User: The target is a DUF3788 domain-containing protein from Proteiniclasticum, possibly just one domain of it, and the binder is a nanobody.

Target sequence: MNVDSKKLQLLRTPLPEPTEEVLKEALGNTYGIYCQFLEGLNLEDIRLNWKFYKDGQAWLGKGIYGWTGPRGGRKETTVCWLSIWDGFFKVTVYVPDREKENMMNLPMKENLRKEIAETRKLGEKLRFFPVVFEVYTKETLEDLSKVLSFRKAVR

Starting design: ELQLVESGGGLVQAGGSLTVSCAASGFTFDTRWMHWSRQAPGKERELVATILKRGSKTYADTVKGRFTISRDNAKNTLYLQMNSLKPEDTAMYYCARLDIREGGKDYWGQGTQVTVSG

Predicted complex (target, then binder):
């Protein structure tokens, strides 16, 4: 059996919703790493908002960063999307194409740098590219944190 | 062959209680998340409760605090205890094993009717 070709997205029905108990069972041994990721989000002032998306038939977590604009009003941006898979969680960061060279200068692992360099746009009119992290181990959290901090600063 | 057979439905007065059961066969019951769903006349099917492999439970807001899902893995049986029943709980109740994988198959029982009068 080819284990690597069998990636199973979970939480694809309106129930169960992604409570702590649900996520603990869904992620198994990876749950502790998920908790560390949440701590990282909190330290970055990124709020995670779970919603069931009917079009894609899945619960997704939207990572939202808010700040006060120059005129004093509150502003928000979506910095990441989170999905739950059998034994791991996936974090996707959509980055504007204009920021690609700046992102390539981050002190990240060389294999991630190469992956970003080869990433294609989502579409001509969207002008964004995805950076995708499949999180199985703590090692992935370092680069993920750097990319999230970068994305948070994008205007 | 995979089978899900519900039983225990019936007529009950508003404010009353009822337990419905689902006998499961043809698969490894204790490795699956199991669900109860319902469909009232003229409405779409609605998930009302889910029980995880280790017994953790989650509910739709419309039934939370009134319904309890449970499982007996030794008997391959799923239960739904329904308390404080309301006329709007009137529906055909279905046991389900929903495959949460992309491309998997969902399995449903034939249903058991619950009618709440008053």
């Amino acid at each position: 059996m080819n284990v690597d070709s069998k990636k199973l997205q979970l939480l694809r029905t309106p129930l169960p919703e992604p409570t702590e108990e649900v996520l603990k069972e869904a992620l198994g041994n990876t749950y502790g790493i998920y908790c560390q990721f949440l701590e990282g989000l909190n330290l970055e002032d990124i709020r995670l908002n779970w919603k069931f998306y009917k079009d894609g038939q899945a619960w997704l977590g939207k990572g939202i960063y808010g700040w006060t604009g120059p005129r004093g009003g509150r502003k928000e941006t979506t910095v990441c999307w989170l999905s739950i898979w059998d034994g791991f969680f996936k974090v996707t960061v959509y980055v504007p194409d204009r920021e690609k060279e700046n992102m390539m200068n981050l002190p990240m692992k060389e294999n991630l740098r190469k992956e970003i360099a080869e990433t294609r746009k989502l579409g001509e009119k969207l002008r964004f590219f995805p950076v995708v992290f499949e999180v199985y181990t703590k090692e992935t959290l370092e680069d993920l944190s750097k990319v999230l901090s970068f994305r948070k600063a994008v205007r | 062959e995979l089978q899900l057979v519900e039983s225990g439905g019936g007529l009950v007065q508003a404010g009353g209680s009822l337990t419905v059961s689902c006998a499961a066969s043809g698969f490894t019951f204790d490795t699956r998340w199991m669900h109860w769903s319902r469909q009232a006349p003229g409405k779409e099917r609605e998930l009302v409760a889910t029980i995880l492999k280790r017994g953790s439970k989650t509910y739709a807001d419309t039934v939370k605090g009134r319904f309890t899902i449970s499982r007996d893995n030794a008997k391959n049986t799923l239960y739904l205890q329904m308390n404080s029943l309301k006329p709007e709980d009137t529906a055909m109740y279905y046991c389900a094993r929903l495959d949460i994988r992309e491309g998997g198959k969902d399995y449903w029982g034939q249903g058991t009717q619950v009618t709440v009068s008053g």

How does this design sit on the target?

Expert: Every structure and outcome here is a computed view of the interface, and none is a laboratory measurement. Numbering is sequential along each chain, with no antibody scheme.

The nanobody covers a target loop and the neighboring helix. In CDR1, Trp33 rests against target Leu11 and Pro16 and hydrogen-bonds to Glu25. In CDR2, Thr50, Leu52 and Thr58 gather around target Pro16, with Leu52 also reaching target Val22 and Glu25. Binder Lys53 and Arg54 make backbone hydrogen bonds to that glutamate. Framework Leu47 meets target Thr13 and Leu15, while Ile100 and Arg101 of CDR3 contact target Leu10 and Leu8, respectively.

User: What does K53R do?

Expert: It is predicted to be harmless, ranking about level with the start, which remains the current lead. Arginine keeps lysine's backbone hydrogen bond and packing with target Glu25 and adds a salt bridge. Binder Leu47 loses contact with target Leu15, which may offset that gain.

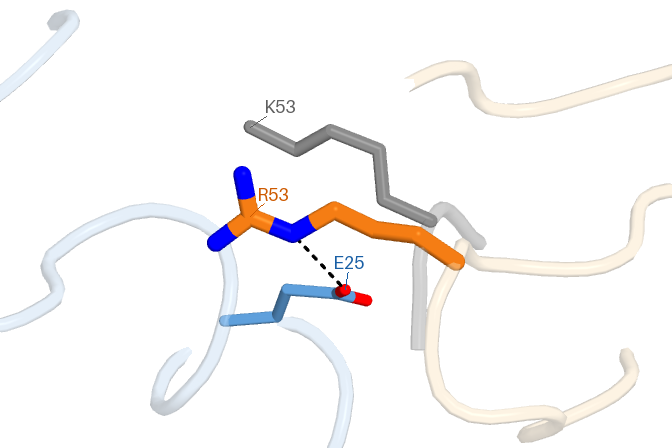
K53R beside target Glu25, with the old side chain gray, the new one orange and target residues blue. Throughout, dashed lines are the polar contacts of just the one model drawn; a bond that most other predictions lack is treated as absent in the text.

User: What about L52Y with I100V?

Expert: The calculation disfavors this mutant. Leu52 fits against target Pro16, Val22 and Glu25, and Ile100 against target Leu10, but their replacements cannot be placed reliably. Tyrosine might crowd its site or valine fall short; neither can be blamed individually.

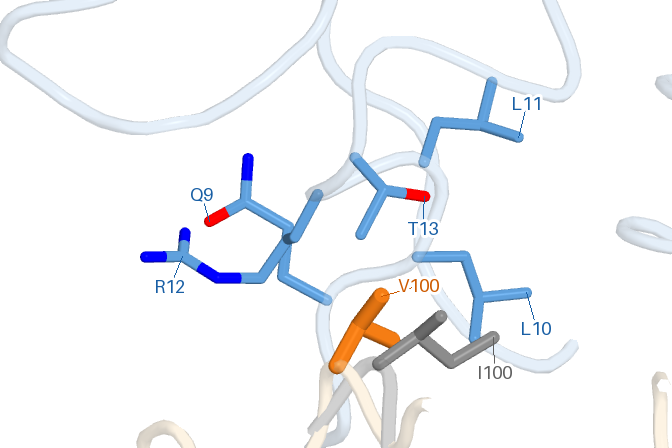
I100V laid onto the earlier pose, beside target residues Gln9 through Thr13.

User: And K53N?

Expert: Predicted affinity decreases. Lysine lies along target Glu25, and the mutant has no dependable pose. Asparagine is shorter and uncharged, so it may suit this acidic neighbor less well.

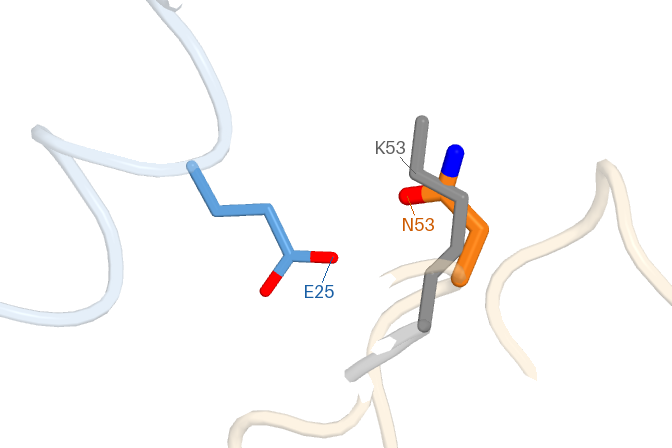
K53N beside target Glu25.

User: How does Y59R fare?

Expert: It is predicted to be harmful. Tyr59 in CDR2 only grazes target Leu15, and the mutant's placement is uncertain. So faint a contact does not explain the loss.

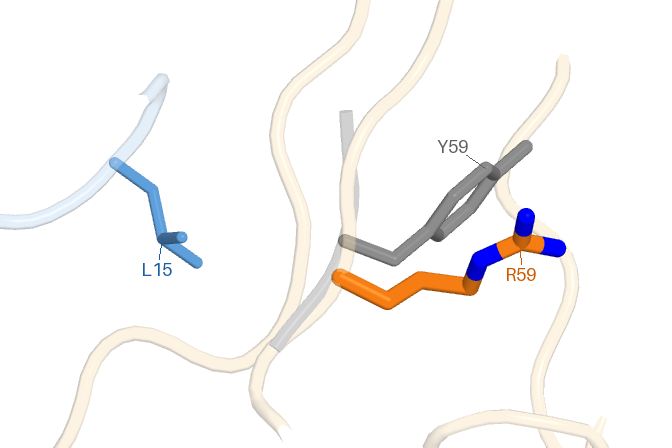
Y59R beside target Leu15.

User: What happens with T58W?

Expert: This substitution is disfavored. Thr58 sits against target Pro16, and no clear binding arrangement emerges with tryptophan. Its double ring may need more room than this part of CDR2 has.

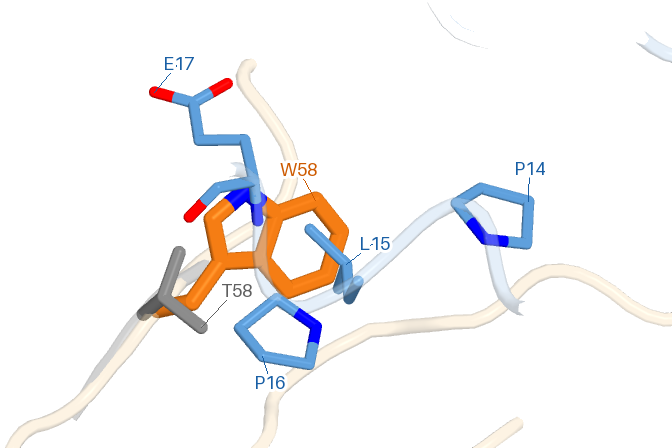
T58W laid onto the earlier pose, beside target Pro14, Leu15, Pro16 and Glu17.

User: And L98H, in CDR3?

Expert: Predicted affinity falls. Leu98 has only marginal contact with target Thr13, and the mutant's contacts are unresolved. A polar ring might disturb the shape of CDR3, but the interface offers no clear reason.

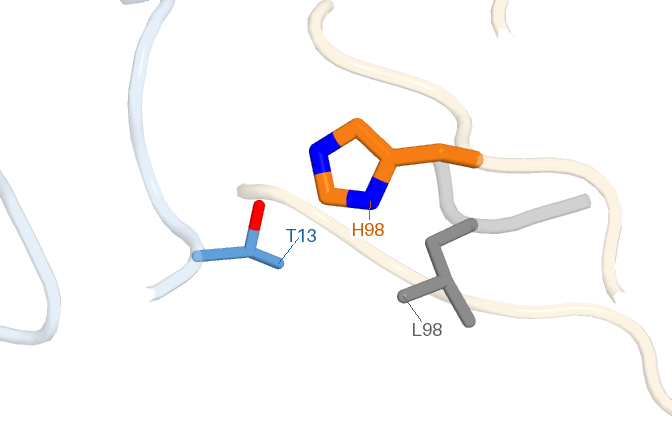
L98H laid onto the earlier pose, beside target Thr13.

User: What about K53Y together with R101E?

Expert: The pair is predicted to be harmful. It replaces the lysine beside target Glu25 and the arginine beside target Leu8, leaving no trustworthy pose. Removing two positive charges and adding a negative one could be costly near an acidic site, though the two effects cannot be separated here.

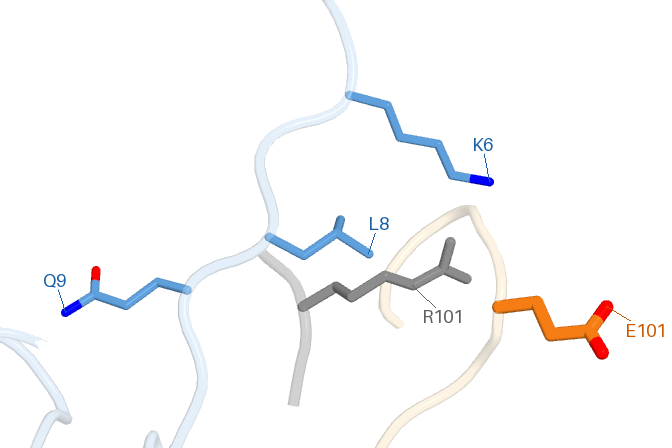
R101E laid onto the earlier pose, beside target Lys6, Leu8 and Gln9.

User: What does T58V do?

Expert: Predicted affinity increases, and this mutant becomes the current lead. Threonine contacts target Pro16, whereas valine contacts both Leu15 and Pro16, although binder Leu52 gives up its own contact with that proline. Valine has nearly threonine's shape, with a methyl in place of the hydroxyl. Given the tryptophan result, this nonpolar patch seems to suit a compact hydrophobic side chain.

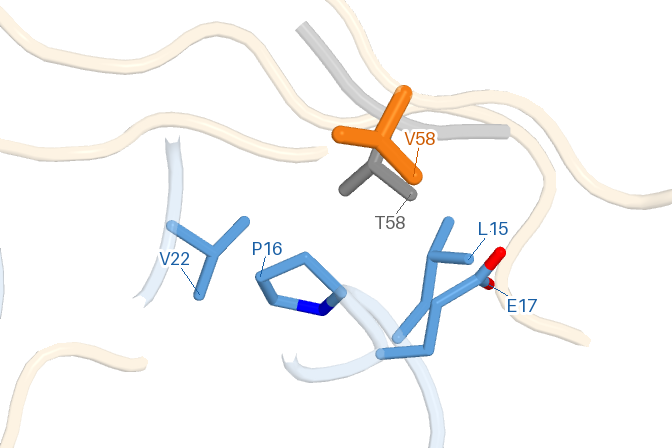
T58V beside target Leu15, Pro16, Glu17 and Val22.

User: With Val58 carried forward, how does K53Y fare alone?

Expert: The calculation strongly disfavors it. Lysine's packing and backbone hydrogen bond with target Glu25 give way to an uncertain pose. A neutral aromatic ring is probably a poor substitute for a flexible, positive chain beside glutamate.

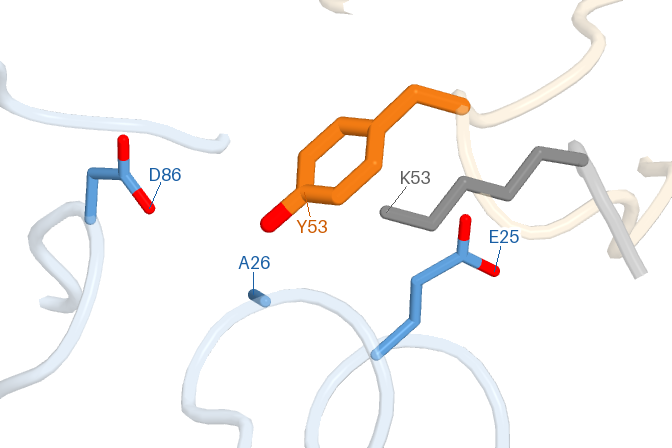
K53Y beside target Glu25, Ala26 and Asp86.

User: And W33F?

Expert: Predicted affinity drops sharply. In the current lead, Trp33 spans target Leu11, Pro16, Val22, Glu25 and Ala26 and hydrogen-bonds to Glu25. The mutant cannot be positioned with confidence. Phenylalanine is smaller and lacks the ring NH, so it probably sacrifices both coverage and the hydrogen bond.

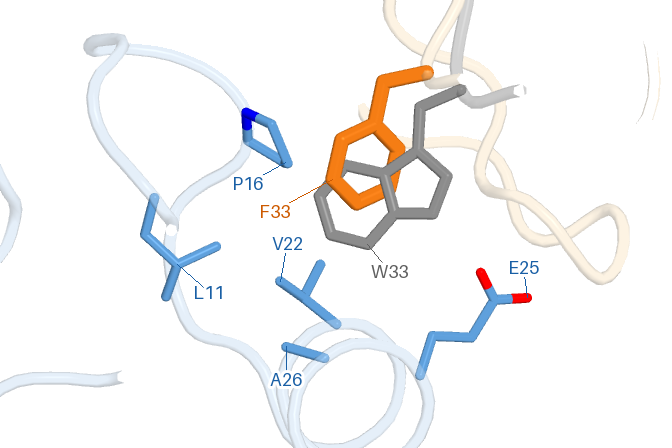
W33F laid onto the earlier pose, beside target Leu11, Pro16, Val22, Glu25 and Ala26.

User: What about I100Y with E102G?

Expert: The pair is predicted to be helpful, and both join Val58 in the current lead. Ile100 contacts target Leu10 and Arg12; tyrosine keeps the first contact, loses the second and gains a backbone-to-backbone hydrogen bond with target Leu11. Binder Glu102 has no steady partner, while glycine brushes target Gln9 and Arg12. Glycine's flexibility may let CDR3 settle against the target loop, but the credit belongs to the pair.

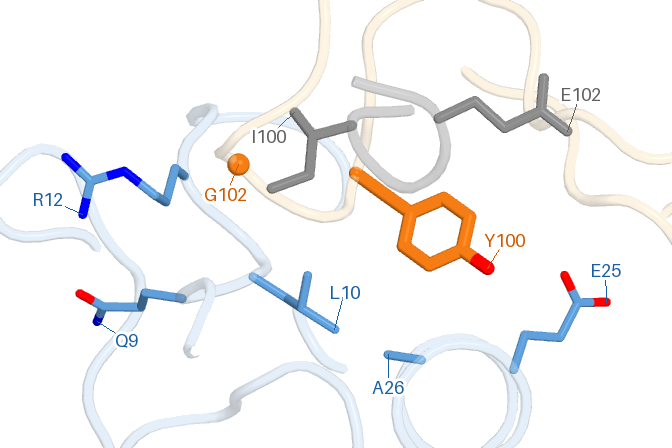
I100Y and E102G, with the old binder laid onto the new pose, beside target Gln9, Leu10, Arg12, Glu25 and Ala26.

User: What happens with Y100V?

Expert: It is predicted to be very harmful. Tyr100 leans on target Leu10 and bonds to the backbone of target Leu11, while the valine mutant has no settled pose. A short side chain that branches near the backbone may not support this CDR3 conformation.

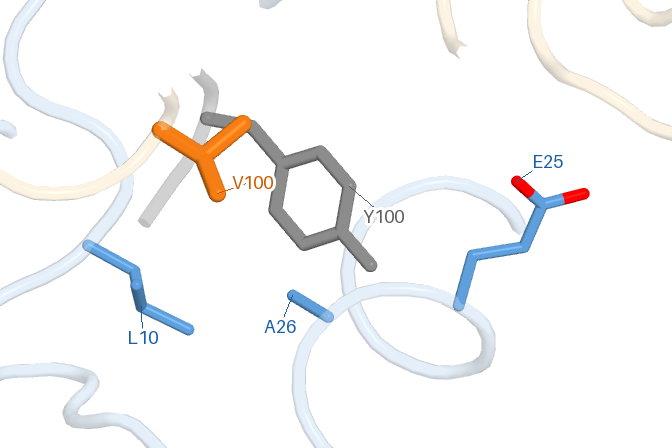
Y100V laid onto the earlier pose, beside target Leu10, Glu25 and Ala26.

User: How does L52K fare?

Expert: Predicted affinity decreases greatly. Leu52 now nestles against target Glu21, Val22 and Glu25, and no reliable arrangement appears with lysine. Although two of those neighbors are acidic, leucine probably fits their carbon chains and the valine in a way that a charged residue cannot.

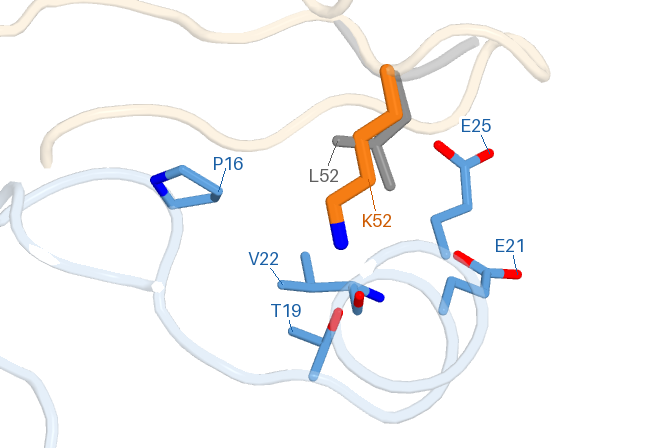
L52K laid onto the earlier pose, beside target Pro16, Thr19, Glu21, Val22 and Glu25.

User: What does K53R do in the current lead?

Expert: Here it is strongly disfavored. Arginine forms a salt bridge with target Glu25 but loses lysine's backbone hydrogen bond and packing there. In the starting design, the same substitution keeps both and is predicted to be harmless, which suggests that a salt bridge cannot replace that close fit.

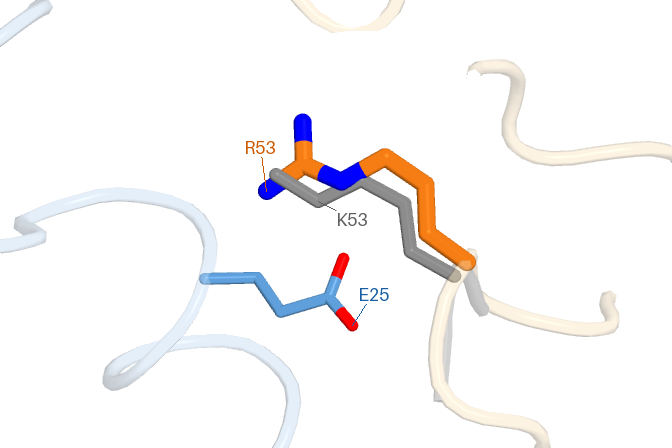
K53R beside target Glu25.

User: What about Y100W with R101K?

Expert: This mutant is predicted to be very harmful. Tyr100 and Arg101 both contact target Leu10; the tyrosine also bonds to target Leu11 through the backbone, and the arginine forms a salt bridge with target Asp86. With both replaced, the pose is unresolved. Tryptophan may be too broad, or lysine may lack arginine's reach; either or both could be responsible.

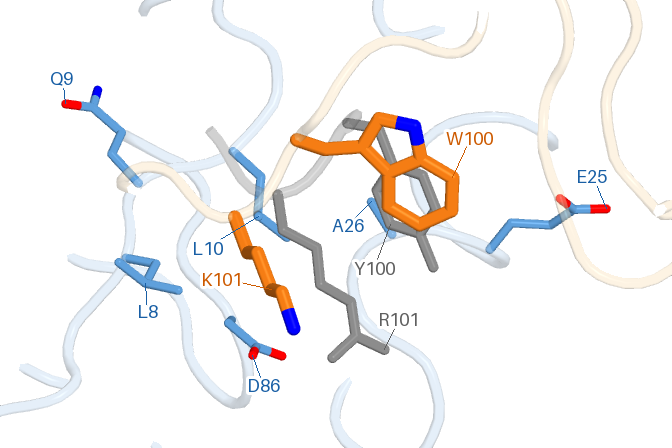
Y100W and R101K laid onto the earlier pose, beside target Leu8, Gln9, Leu10 and Asp86.

User: And K53F?

Expert: It brings a large fall in predicted affinity. Lysine's packing and backbone hydrogen bond with target Glu25 have no dependable counterpart in the mutant, whose pose is unclear. Like tyrosine, phenylalanine may be too rigid, and it offers the glutamate no complementary charge.

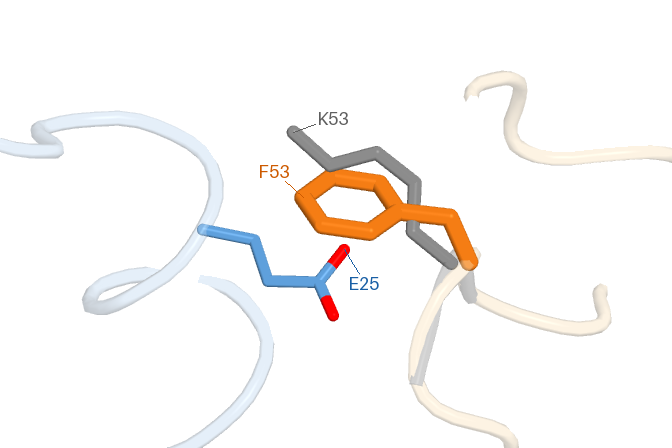
K53F laid onto the earlier pose, beside target Glu25.

User: What happens with Y100R?

Expert: The calculation favors it, making it the current lead. Arginine gives up tyrosine's packing at target Leu10 and backbone bond to Leu11, and only skims target Leu8, Leu10 and Asp86. Elsewhere, binder Gly102 gains a backbone hydrogen bond to target Asp86, and Trp33 regains contact with target Ala26. Binder Lys53 and Val58 lose packing with target Glu25 and Leu15, respectively, and Arg101 loses its salt bridge. The benefit may come from CDR3 rearranging, but these mixed changes do not clearly explain it.

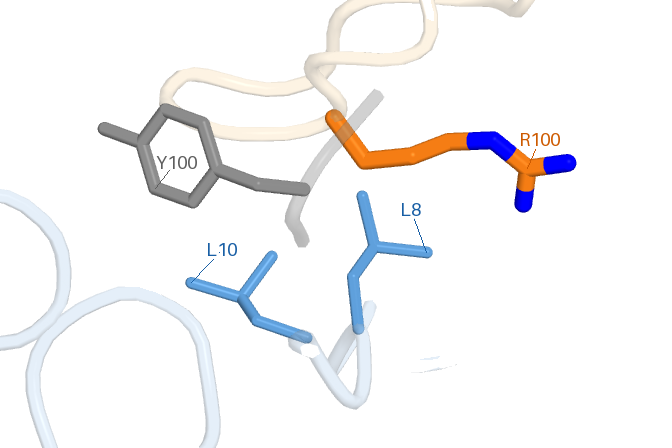
Y100R, with the old binder laid onto the new pose, beside target Leu8 and Leu10.

User: Which design ranks best overall?

Expert: The one carrying T58V, I100R and E102G relative to the start. The calculation strongly favors it over that design, and its interface is predicted with confidence.

Its sequence is: ELQLVESGGGLVQAGGSLTVSCAASGFTFDTRWMHWSRQAPGKERELVATILKRGSKVYADTVKGRFTISRDNAKNTLYLQMNSLKPEDTAMYYCARLDRRGGGKDYWGQGTQVTVSG

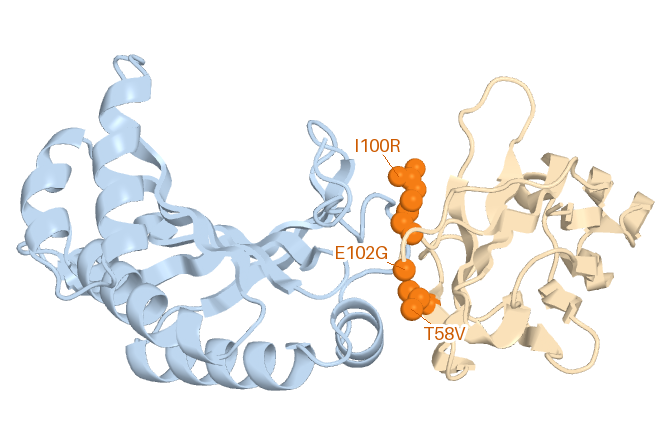
The whole final complex, with the target pale blue, the binder pale orange and side chains that differ from the start as orange spheres.

User: What does this target want from a binder?

Expert: The predictions favor an interface centered on target Pro16 and Glu25. Binder Trp33 bridges the two, Leu52 lies against the helix, and Lys53 and Arg54 make backbone hydrogen bonds to the glutamate. Binder Leu47, Thr50 and a compact, nonpolar Val58 cover the target loop. In CDR3, the favored combination is Arg100, Arg101 against target Leu10, and Gly102 bonding to target Asp86.

They disfavor shrinking binder Trp33 to phenylalanine, lysine at 52, a bulky ring at 58 and valine at 100, as well as Y59R and L98H despite their faint original contacts. At 53, lysine is the safest predicted choice: the neutral replacements all rank lower, and arginine is tolerated only where the backbone hydrogen bond and packing with target Glu25 survive.